# Nanobody designs against an ArnR1-like winged helix-turn-helix protein

Target, an ArnR1-like winged helix-turn-helix domain-containing protein from Planctomycetaceae: MTDCMTDITAPRRLDDSSRRLLEAYAASTAVLLATNPEHDGRIDRLHDVDGLTDDELPMLHGQLLAAGLIEFDLNDRDGGVYSITSEGKRLLSKTSEAESESDAA

Starting nanobody: QVQLQESGGGLVQPGGSLRLSCAASGFTFSDYIMGWFRQAPGKEREFVAASLSRYGITNYADSVKGRFTISTDNAKNTVYLQMNSLNSGDTAVYYCAALPFRPGVGGYLEDASYWGQGTQVTVSS

In silico complex, binder last:
């Protein structure tokens, strides 16, 4: 059970494109909340993500949804919105902290 | 140390345009949420625009959406605010602010520790 609850391979399991999309969701949410603190963190499906092509976005969304790193919620007002999950944030936080420490070295 | 310096303010007629600059030093701004705020006399400081250039993300206050464009020049470590179709309601001191971004860590840009000194924009006929 402990090994199943410890996703030590998640950062290495995501390819660069999936990770890029996950980072884009985290960054978009962070900018929105940083500038509008009453926002609920749910955002429209991302498009025009730097470093990704339009053709690959549907597959990448499917991969992130299947991995539980983002979630989709059908909303009558917006026709559907996405949010980064706790698991998605945790995965990015661990990798970001490692990169920051490497830059300092 | 993080340092921010605004420039490009001035007097402009209604309908005119100005481009503000915020030069950053002491950090790589692509890892920061860079923002513009403004404060008119007797009013509270209000959000105008923000950018997180590493990810190509921008956000705008509703009052400026479609008229203002935030952009960056990574080589000069500088963020810009192109202001078009200016009206008297845009008269204010404009401030640049910087908040570090780390995925999974939140923060409010208005609470950022790094602010410029401001540049005056005056729209008058």
């Amino acid at each position: 059970m402990t090994d199943c609850m410890t996703d030590i391979t998640a950062p290495r399991r995501l390819d660069d494109s999936s990770r890029r999309l996950l980072e884009a969701y985290a960054a978009s949410t962070a900018v929105l909340l940083a500038t509008n603190p009453e926002h609920d963190g749910r955002i429209d499906r991302l498009h025009d993500v730097d470093g990704l092509t339009d053709d690959e976005l549907p597959m990448l969304h499917g991969q992130l949804l299947a991995a539980g790193l983002i979630e989709f919620d059908l909303n009558d007002r917006d026709g559907g919105v996405y949010s980064i999950t706790s698991e998605g944030k945790r995965l990015l936080s661990k990798t970001s902290e490692a990169e920051s420490e490497s830059d300092a070295a | 140390q993080v340092q921010l310096q605004e420039s490009g303010g001035g007097l402009v007629q209604p309908g005119g345009s100005l481009r503000l600059s915020c030069a950053a030093s002491g950090f790589t701004f692509s890892d920061y949420i860079m923002g513009w705020f403004r404060q008119a006399p007797g009013k509270e400081r209000e959000f105008v625009a923000a950018s997180l250039s590493r990810y190509g993300i921008t956000n705008y206050a509703d009052s400026v959406k479609g008229r203002f464009t935030i952009s960056t020049d990574n080589a000069k470590n500088t963020v810009y605010l192109q202001m078009n179709s200016l009206n008297s309601g845009d008269t204010a001191v404009y401030y640049c602010a910087a908040l570090p971004f780390r995925p999974g860590v939140g923060g409010y840009l208005e609470d950022a520790s790094y602010w410029g000194q401001g540049t005056q924009v005056t729209v008058s006929s």

The site centred on a helical stretch of the target from Glu23 to Thr35, rich in alanine and other small or nonpolar residues. Nanobody Ile33 in CDR1, Leu52, Tyr55 and Ile57 in CDR2, and Phe101 in CDR3 together covered target Glu23, Ala26, Ala27, Ser28, Ala30 and Val31. Nanobody Phe47 and Asn59 met target Thr35, while Leu109, Tyr108 and Pro103 of CDR3 reached target Ala34, Pro37 and Leu92, respectively.

Nothing here was measured: the structures were computed, and every binding outcome was inferred from them. Numbering runs sequentially along each chain, without an antibody scheme. All mutations were in the nanobody, and each design was built on and compared with the best so far, called the working design.

Design 1. Pro103 to Thr with Tyr108 to Trp greatly reduced predicted binding. The original residues had rested against target Leu92 and Pro37, but the mutant could not be placed reliably. Losing proline's rigidity or adding a bulkier ring may have disturbed CDR3.

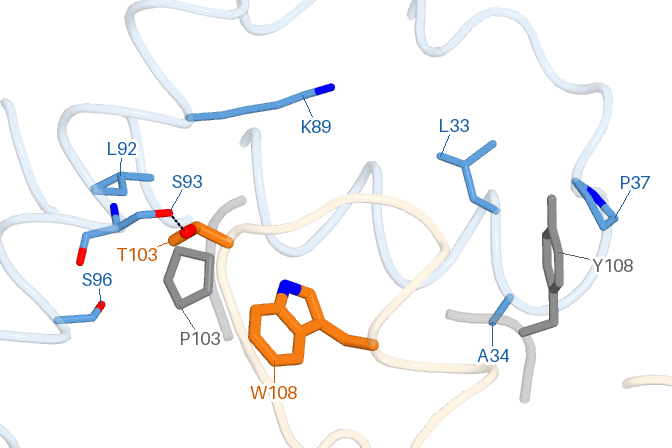
Pro103 to Thr and Tyr108 to Trp near target Pro37 and Leu92, with old side chains gray, new ones orange and target residues blue. Throughout, dashed lines are the polar contacts of just the one model drawn; the text goes by what most predictions agree on, which may be fewer bonds.

Design 2. Phe101 to Glu and Leu109 to Ala came out far behind in the prediction. Phe101 had covered target Ala26, Ala27 and Ala30, and Leu109 had lain against Ala34, sharing a backbone hydrogen bond with it. No dependable pose emerged, plausibly because one nonpolar contact became charged and the other shrank.

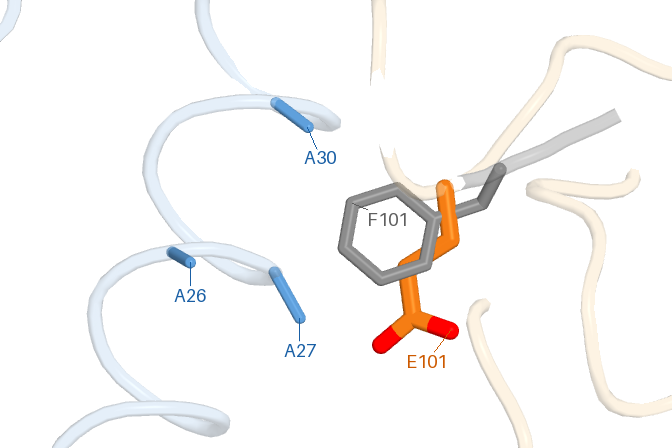
Phe101 to Glu beside target Ala26, Ala27 and Ala30.

Design 3. With Tyr55 to Arg and Leu109 to Phe, predicted affinity was lower. Arg55 kept the contacts with target Glu23 and Ala27 and added a salt bridge to Glu23. Phe109 touched target Ala34 and Thr35 but lost the backbone hydrogen bond, which may have outweighed the new charge pair.

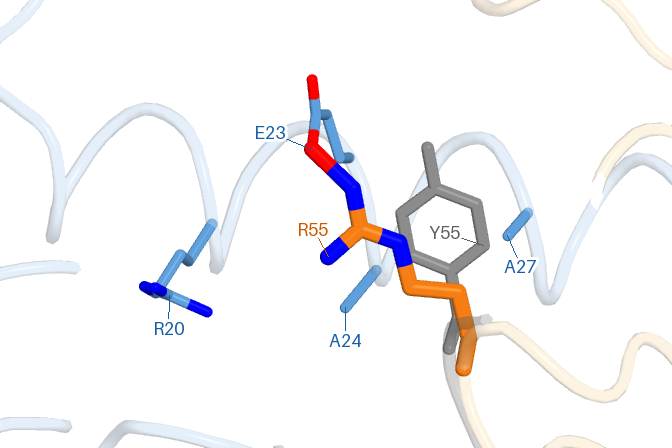
Tyr55 to Arg beside target Glu23 and Ala27.

Design 4. Leu52 to Met together with Glu110 to Ser ranked worse. Leucine had sat firmly against target Ala27 and Val31, whereas the more flexible methionine only grazed them. Ser110 also gave up a faint contact with target Ala34. The starting sequence remained the working design.

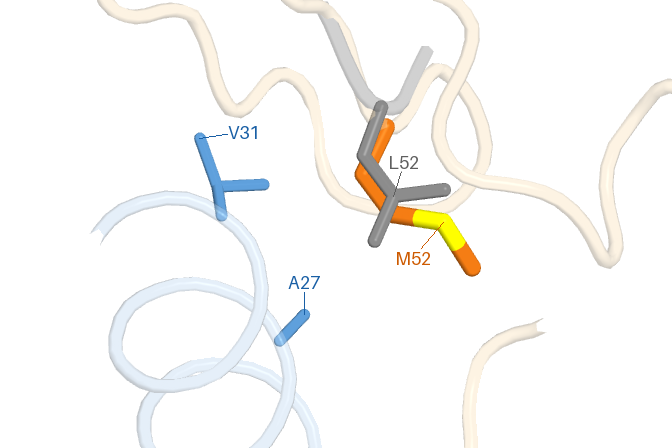
Leu52 to Met beside target Ala27 and Val31.

Design 5. Gly104 to Asp and Tyr108 to Asn improved predicted binding. Glycine had merely brushed target Lys89 and Ser93, while aspartate lay against Ser93 and hydrogen-bonded to it. Asn108 kept the contact with target Pro37. The new bond offered a possible explanation, though neither mutation was tried alone. Both entered the working design.

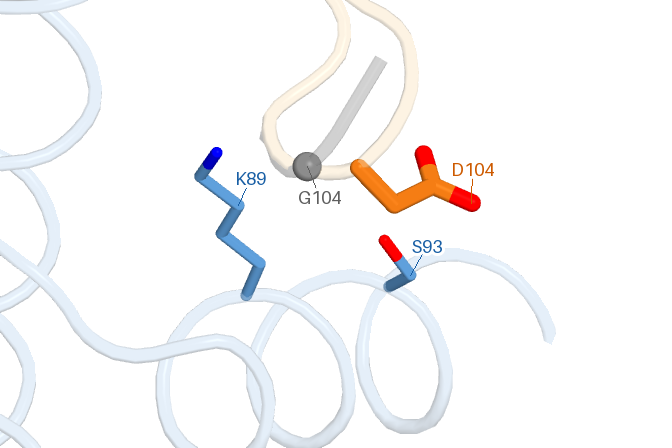
Gly104 to Asp beside target Lys89 and Ser93.

Design 6. Asp104 to Tyr with Asn108 to Asp was predicted to be damaging. Tyr104 spread across target Lys89, Arg90 and Ser93 but lost the hydrogen bond, and Asp108 still met Pro37. A broader contact apparently did not make up for the changes in polar chemistry.

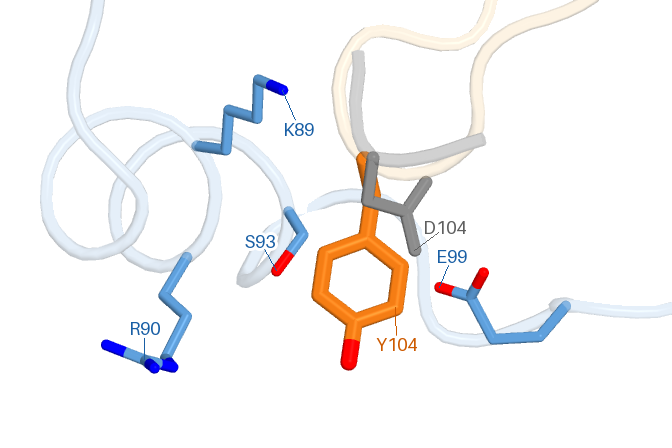
Asp104 to Tyr beside target Lys89, Arg90 and Ser93.

Design 7. Ile57 to Val and Arg102 to Glu came out ahead in the prediction and were carried into the working design. Valine covered target Ala27, Ser28 and Val31 as isoleucine had, and neither residue at 102 engaged the target consistently. The contacts did not explain the gain.

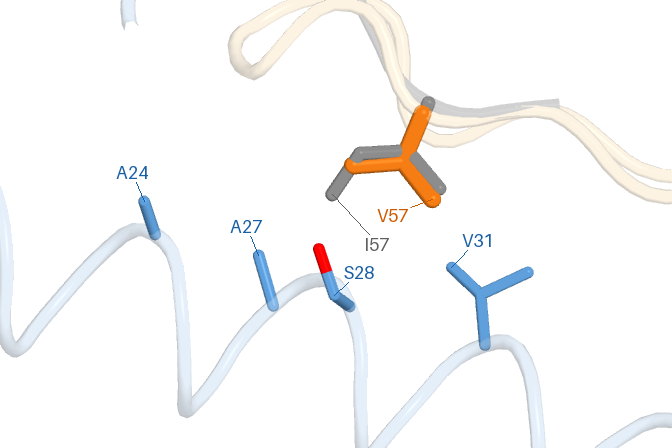
Ile57 to Val beside target Ala27, Ser28 and Val31.

Design 8. Predicted affinity was much lower with Leu99 to Phe and Leu109 to Ile. Phe99 leaned on target Ala34, which Leu99 had only skimmed, while Ile109 lost the backbone hydrogen bond and most of its contact there. As in design 3, replacing Leu109 coincided with losing that bond, suggesting that the side chain helped position the backbone.

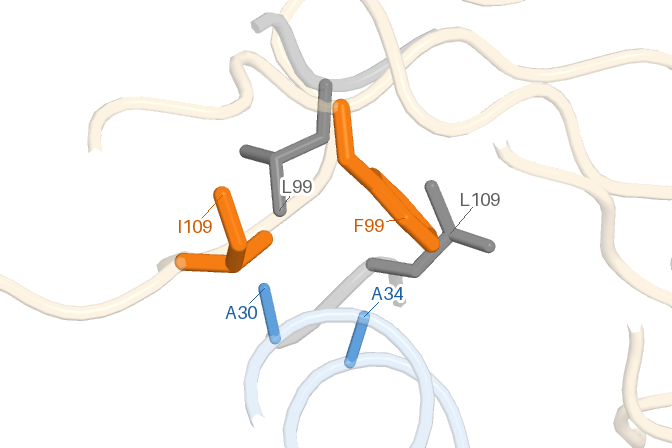
Leu99 to Phe and Leu109 to Ile near target Ala30 and Ala34, with the old nanobody superimposed on the new pose.

Design 9. Phe101 to Trp plus Gly107 to Met ranked far worse. Tryptophan covered the same three target alanines as phenylalanine. Gly107 had been in light contact with target Leu33 and Ala34, and methionine kept only the latter. Nanobody Asp104 also slipped off target Ser93, so the added bulk may have shifted the loop.

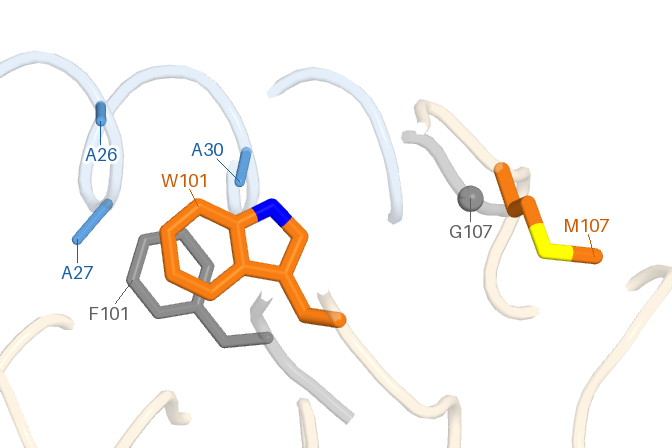
Phe101 to Trp and Gly107 to Met, shown with target Ala26, Ala27 and Ala30.

Design 10. Phe101 to Tyr and Asp104 to Gly left predicted binding essentially unchanged. Tyr101 gave up target Ala26, kept Ala27 and Ala30, and hydrogen-bonded to the Ala27 backbone. Gly104 largely withdrew from target Lys89 and Ser93, although the backbone of nanobody Pro103 gained a hydrogen bond to Ser93. Gains and losses may have cancelled, and design 7 remained the working design.

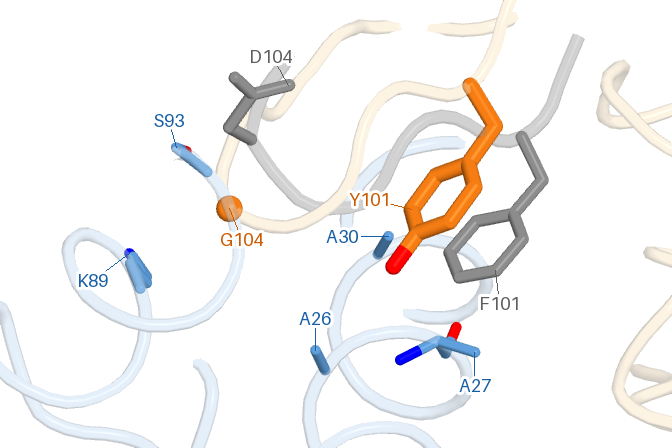
Phe101 to Tyr and Asp104 to Gly near target Ala27, Ala30, Lys89 and Ser93.

Design 11. Phe101 to Trp with Asn108 to Asp reduced predicted binding. Tryptophan again reached no new target residue, and Asp108 only grazed target Ala34 and Pro37, where asparagine had held against Pro37. Each mutation had now appeared in two losing designs, but never alone.

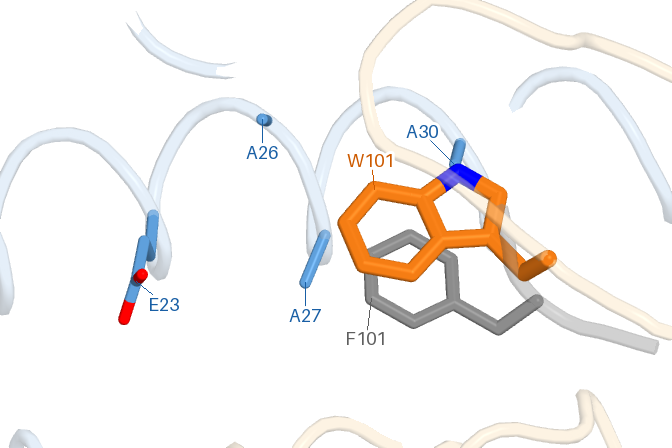
Phe101 to Trp beside target Ala26, Ala27 and Ala30.

Design 12. Ile33 to Phe and Asn59 to Gln were predicted to be severely damaging. Ile33 had fitted against target Ala30 and Val31, and Asn59 had hydrogen-bonded to Thr35. The mutant's placement was too uncertain to read contacts from, though both replacements were larger and may have crowded the helix.

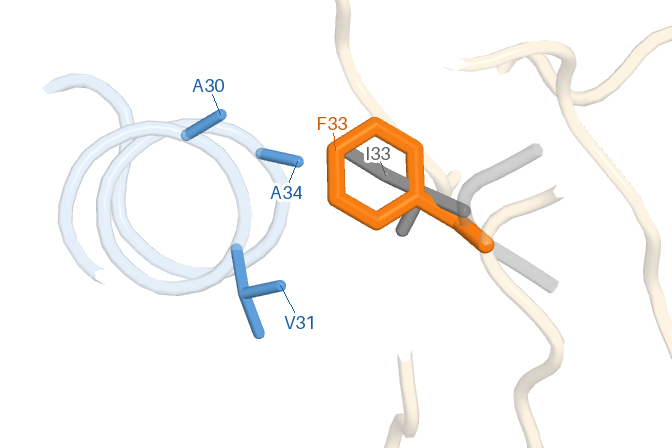
Ile33 to Phe beside target Ala30, Val31 and Ala34.

Design 13. Leu52 to Tyr combined with Asp104 to Glu fell far behind in the prediction. Tyr52 kept target Ala27 but lost Val31. Glu104 added target Arg90 to Lys89 and Ser93, and nanobody Tyr55 gained a hydrogen bond to target Glu23. As with methionine earlier, a poorer fit to Val31 at position 52 was a plausible cost.

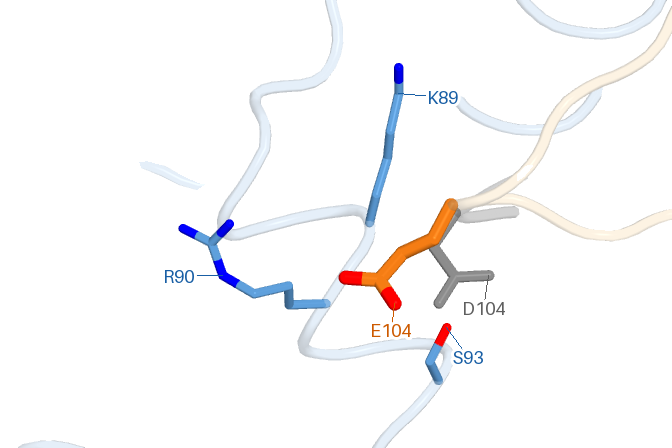
Asp104 to Glu beside target Lys89, Arg90 and Ser93.

Design 14. Ile33 to Val and Leu99 to Met sharply reduced predicted binding. The shorter valine held target Val31 but no longer reached Ala30, while Met99 made fuller contact with Ala34. Together with design 12, this suggested that position 33 needed a side chain of just isoleucine's size.

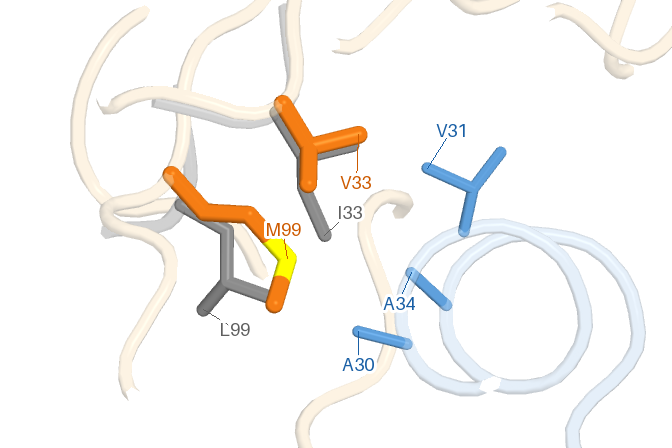
Ile33 to Val and Leu99 to Met near target Ala30, Val31 and Ala34.

Design 15. Phe101 to Tyr with Gly106 to Tyr was predicted to be advantageous. Tyr101 again traded target Ala26 for a hydrogen bond to the Ala27 backbone. Gly106 had made no lasting contact, but its replacement lay across target Thr29, Ala30 and Leu33, a largely nonpolar patch suited to a ring. That added coverage probably helped, although it was not tested separately. Both tyrosines joined the working design.

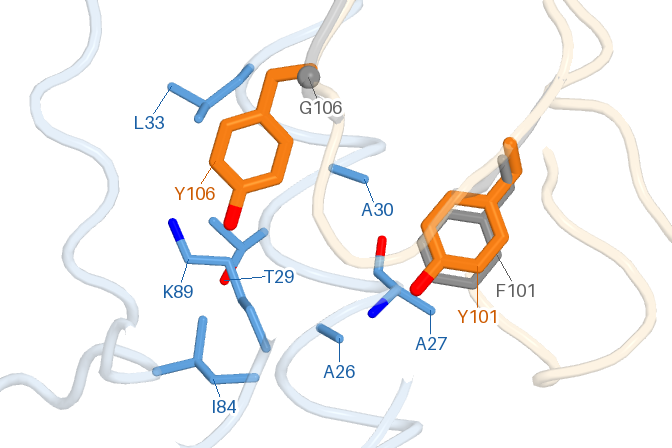
Phe101 to Tyr and Gly106 to Tyr near target Ala27, Thr29, Ala30 and Leu33.

Design 16. Gly56 to Tyr and Tyr101 to Ile gave much lower predicted affinity. Tyr56 settled against target Asp50, which glycine had scarcely reached. Ile101 lost the hydrogen bond and both alanine contacts, and nanobody Pro103 came away from target Leu92. A flat ring at 101 thus seemed to support its neighbours as well.

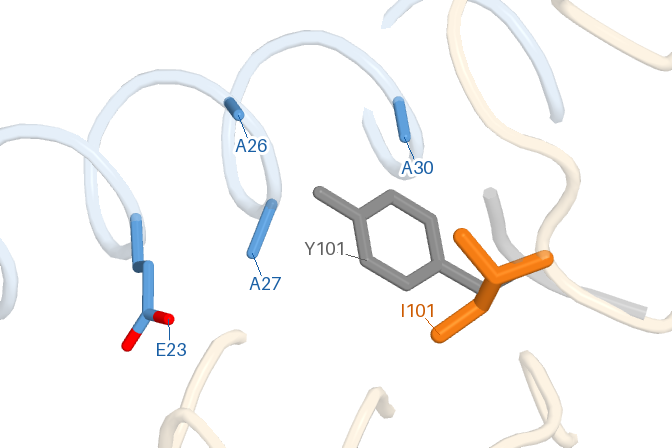
Tyr101 to Ile beside target Ala26, Ala27 and Ala30.

Design 17. Leu99 to Ala with Gly107 to Ser ranked worse. Ala99 lost leucine's light touch on target Ala34, and Ser107 skimmed Leu33 and Ala34 as glycine had. Such small contact changes explained little, and the cost may have lain in the shape of CDR3.

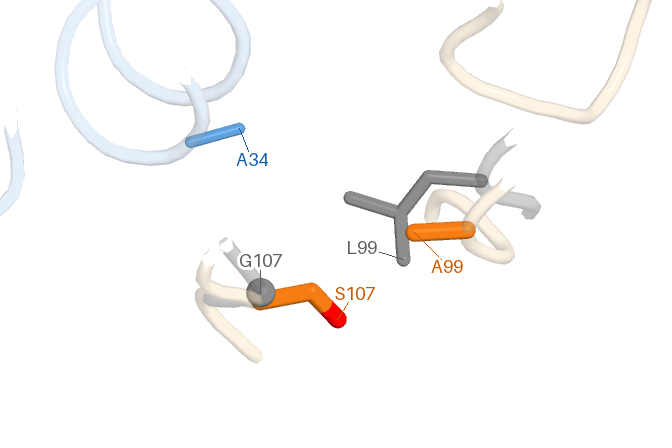
Leu99 to Ala and Gly107 to Ser near target Ala34.

Design 18. Gly56 to Ser and Pro103 to Val were predicted to be tolerated, with no clear gain. Ser56 turned a marginal contact with target Asp50 into a hydrogen bond, and Val103 kept Leu92 while adding Lys89. These extra contacts may have been too peripheral to matter, and neither mutation was kept.

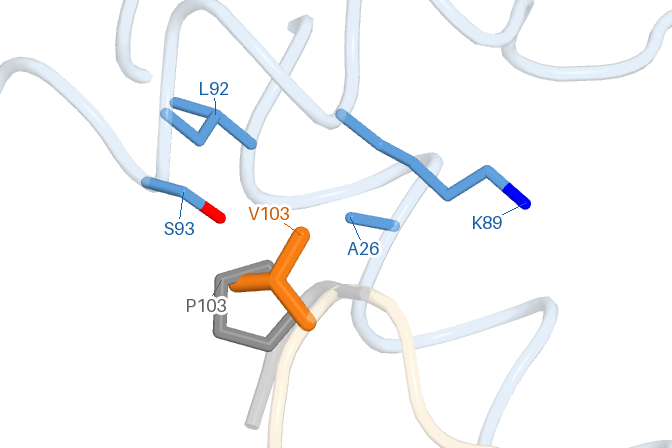
Pro103 to Val beside target Lys89 and Leu92.

Design 19. Predicted binding was about the same with Phe29 to Val and Val57 to Ile, and the working design stood. Position 29 stayed clear of the target, and Ile57 met target Ala27, Ser28 and Val31 just as valine had. This near-neutral reversal hinted that Glu102 had mattered more in design 7.

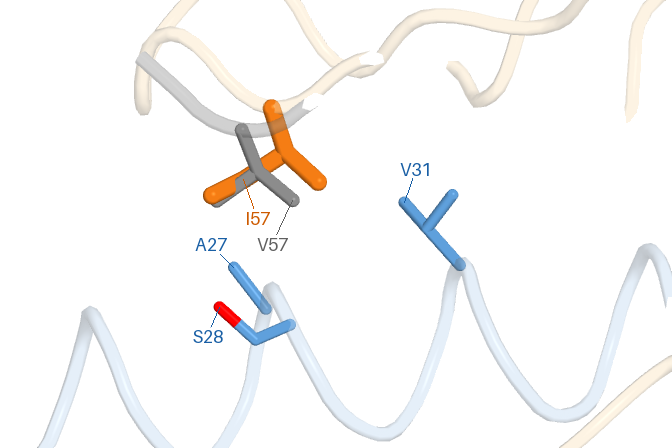
Val57 to Ile beside target Ala27, Ser28 and Val31.

Design 15 was the best overall, ranking far better than the start with a confidently predicted interface. It carried Ile57 to Val, Phe101 to Tyr, Arg102 to Glu, Gly104 to Asp, Gly106 to Tyr and Tyr108 to Asn.

Final nanobody: QVQLQESGGGLVQPGGSLRLSCAASGFTFSDYIMGWFRQAPGKEREFVAASLSRYGVTNYADSVKGRFTISTDNAKNTVYLQMNSLNSGDTAVYYCAALPYEPDVYGNLEDASYWGQGTQVTVSS

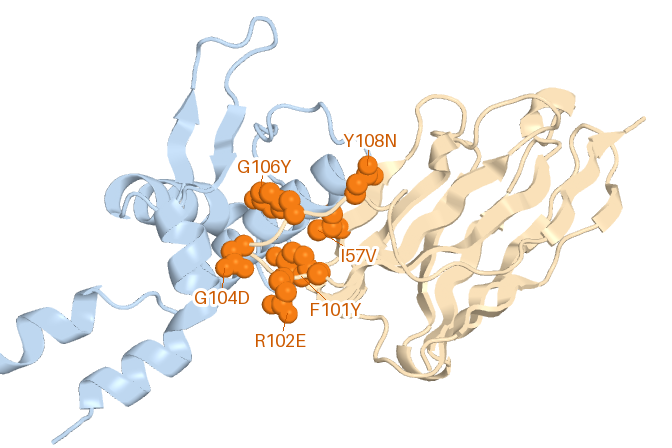
The final complex, with the target pale blue, the nanobody pale orange and side chains that differ from the start as orange spheres.

The predictions favored close, mostly nonpolar coverage of the target helix around Ala27, Ala30 and Val31. On the nanobody, this meant Ile33, Leu52, Val or Ile at 57, Tyr or Phe at 101, and Tyr106 extending to target Leu33. Nanobody Tyr55 and Phe47 flanked this core at target Glu23 and Thr35, and Pro or Val at 103 met target Leu92. The favored hydrogen bonds joined nanobody Asn59 to target Thr35, Tyr101 to the Ala27 backbone, Asp104 to Ser93, and the Leu109 backbone to that of Ala34.

The predictions disfavored designs that replaced nanobody Ile33, Leu52, Leu99, Gly107 or Leu109, put Glu, Ile or Trp at 101, put Tyr or Glu at 104, or put Asp at 108. Because mutations came in pairs, these preferences remained inferences. Still, a new salt bridge or hydrogen bond at the edge did not rescue designs whose fit to the central helix had loosened.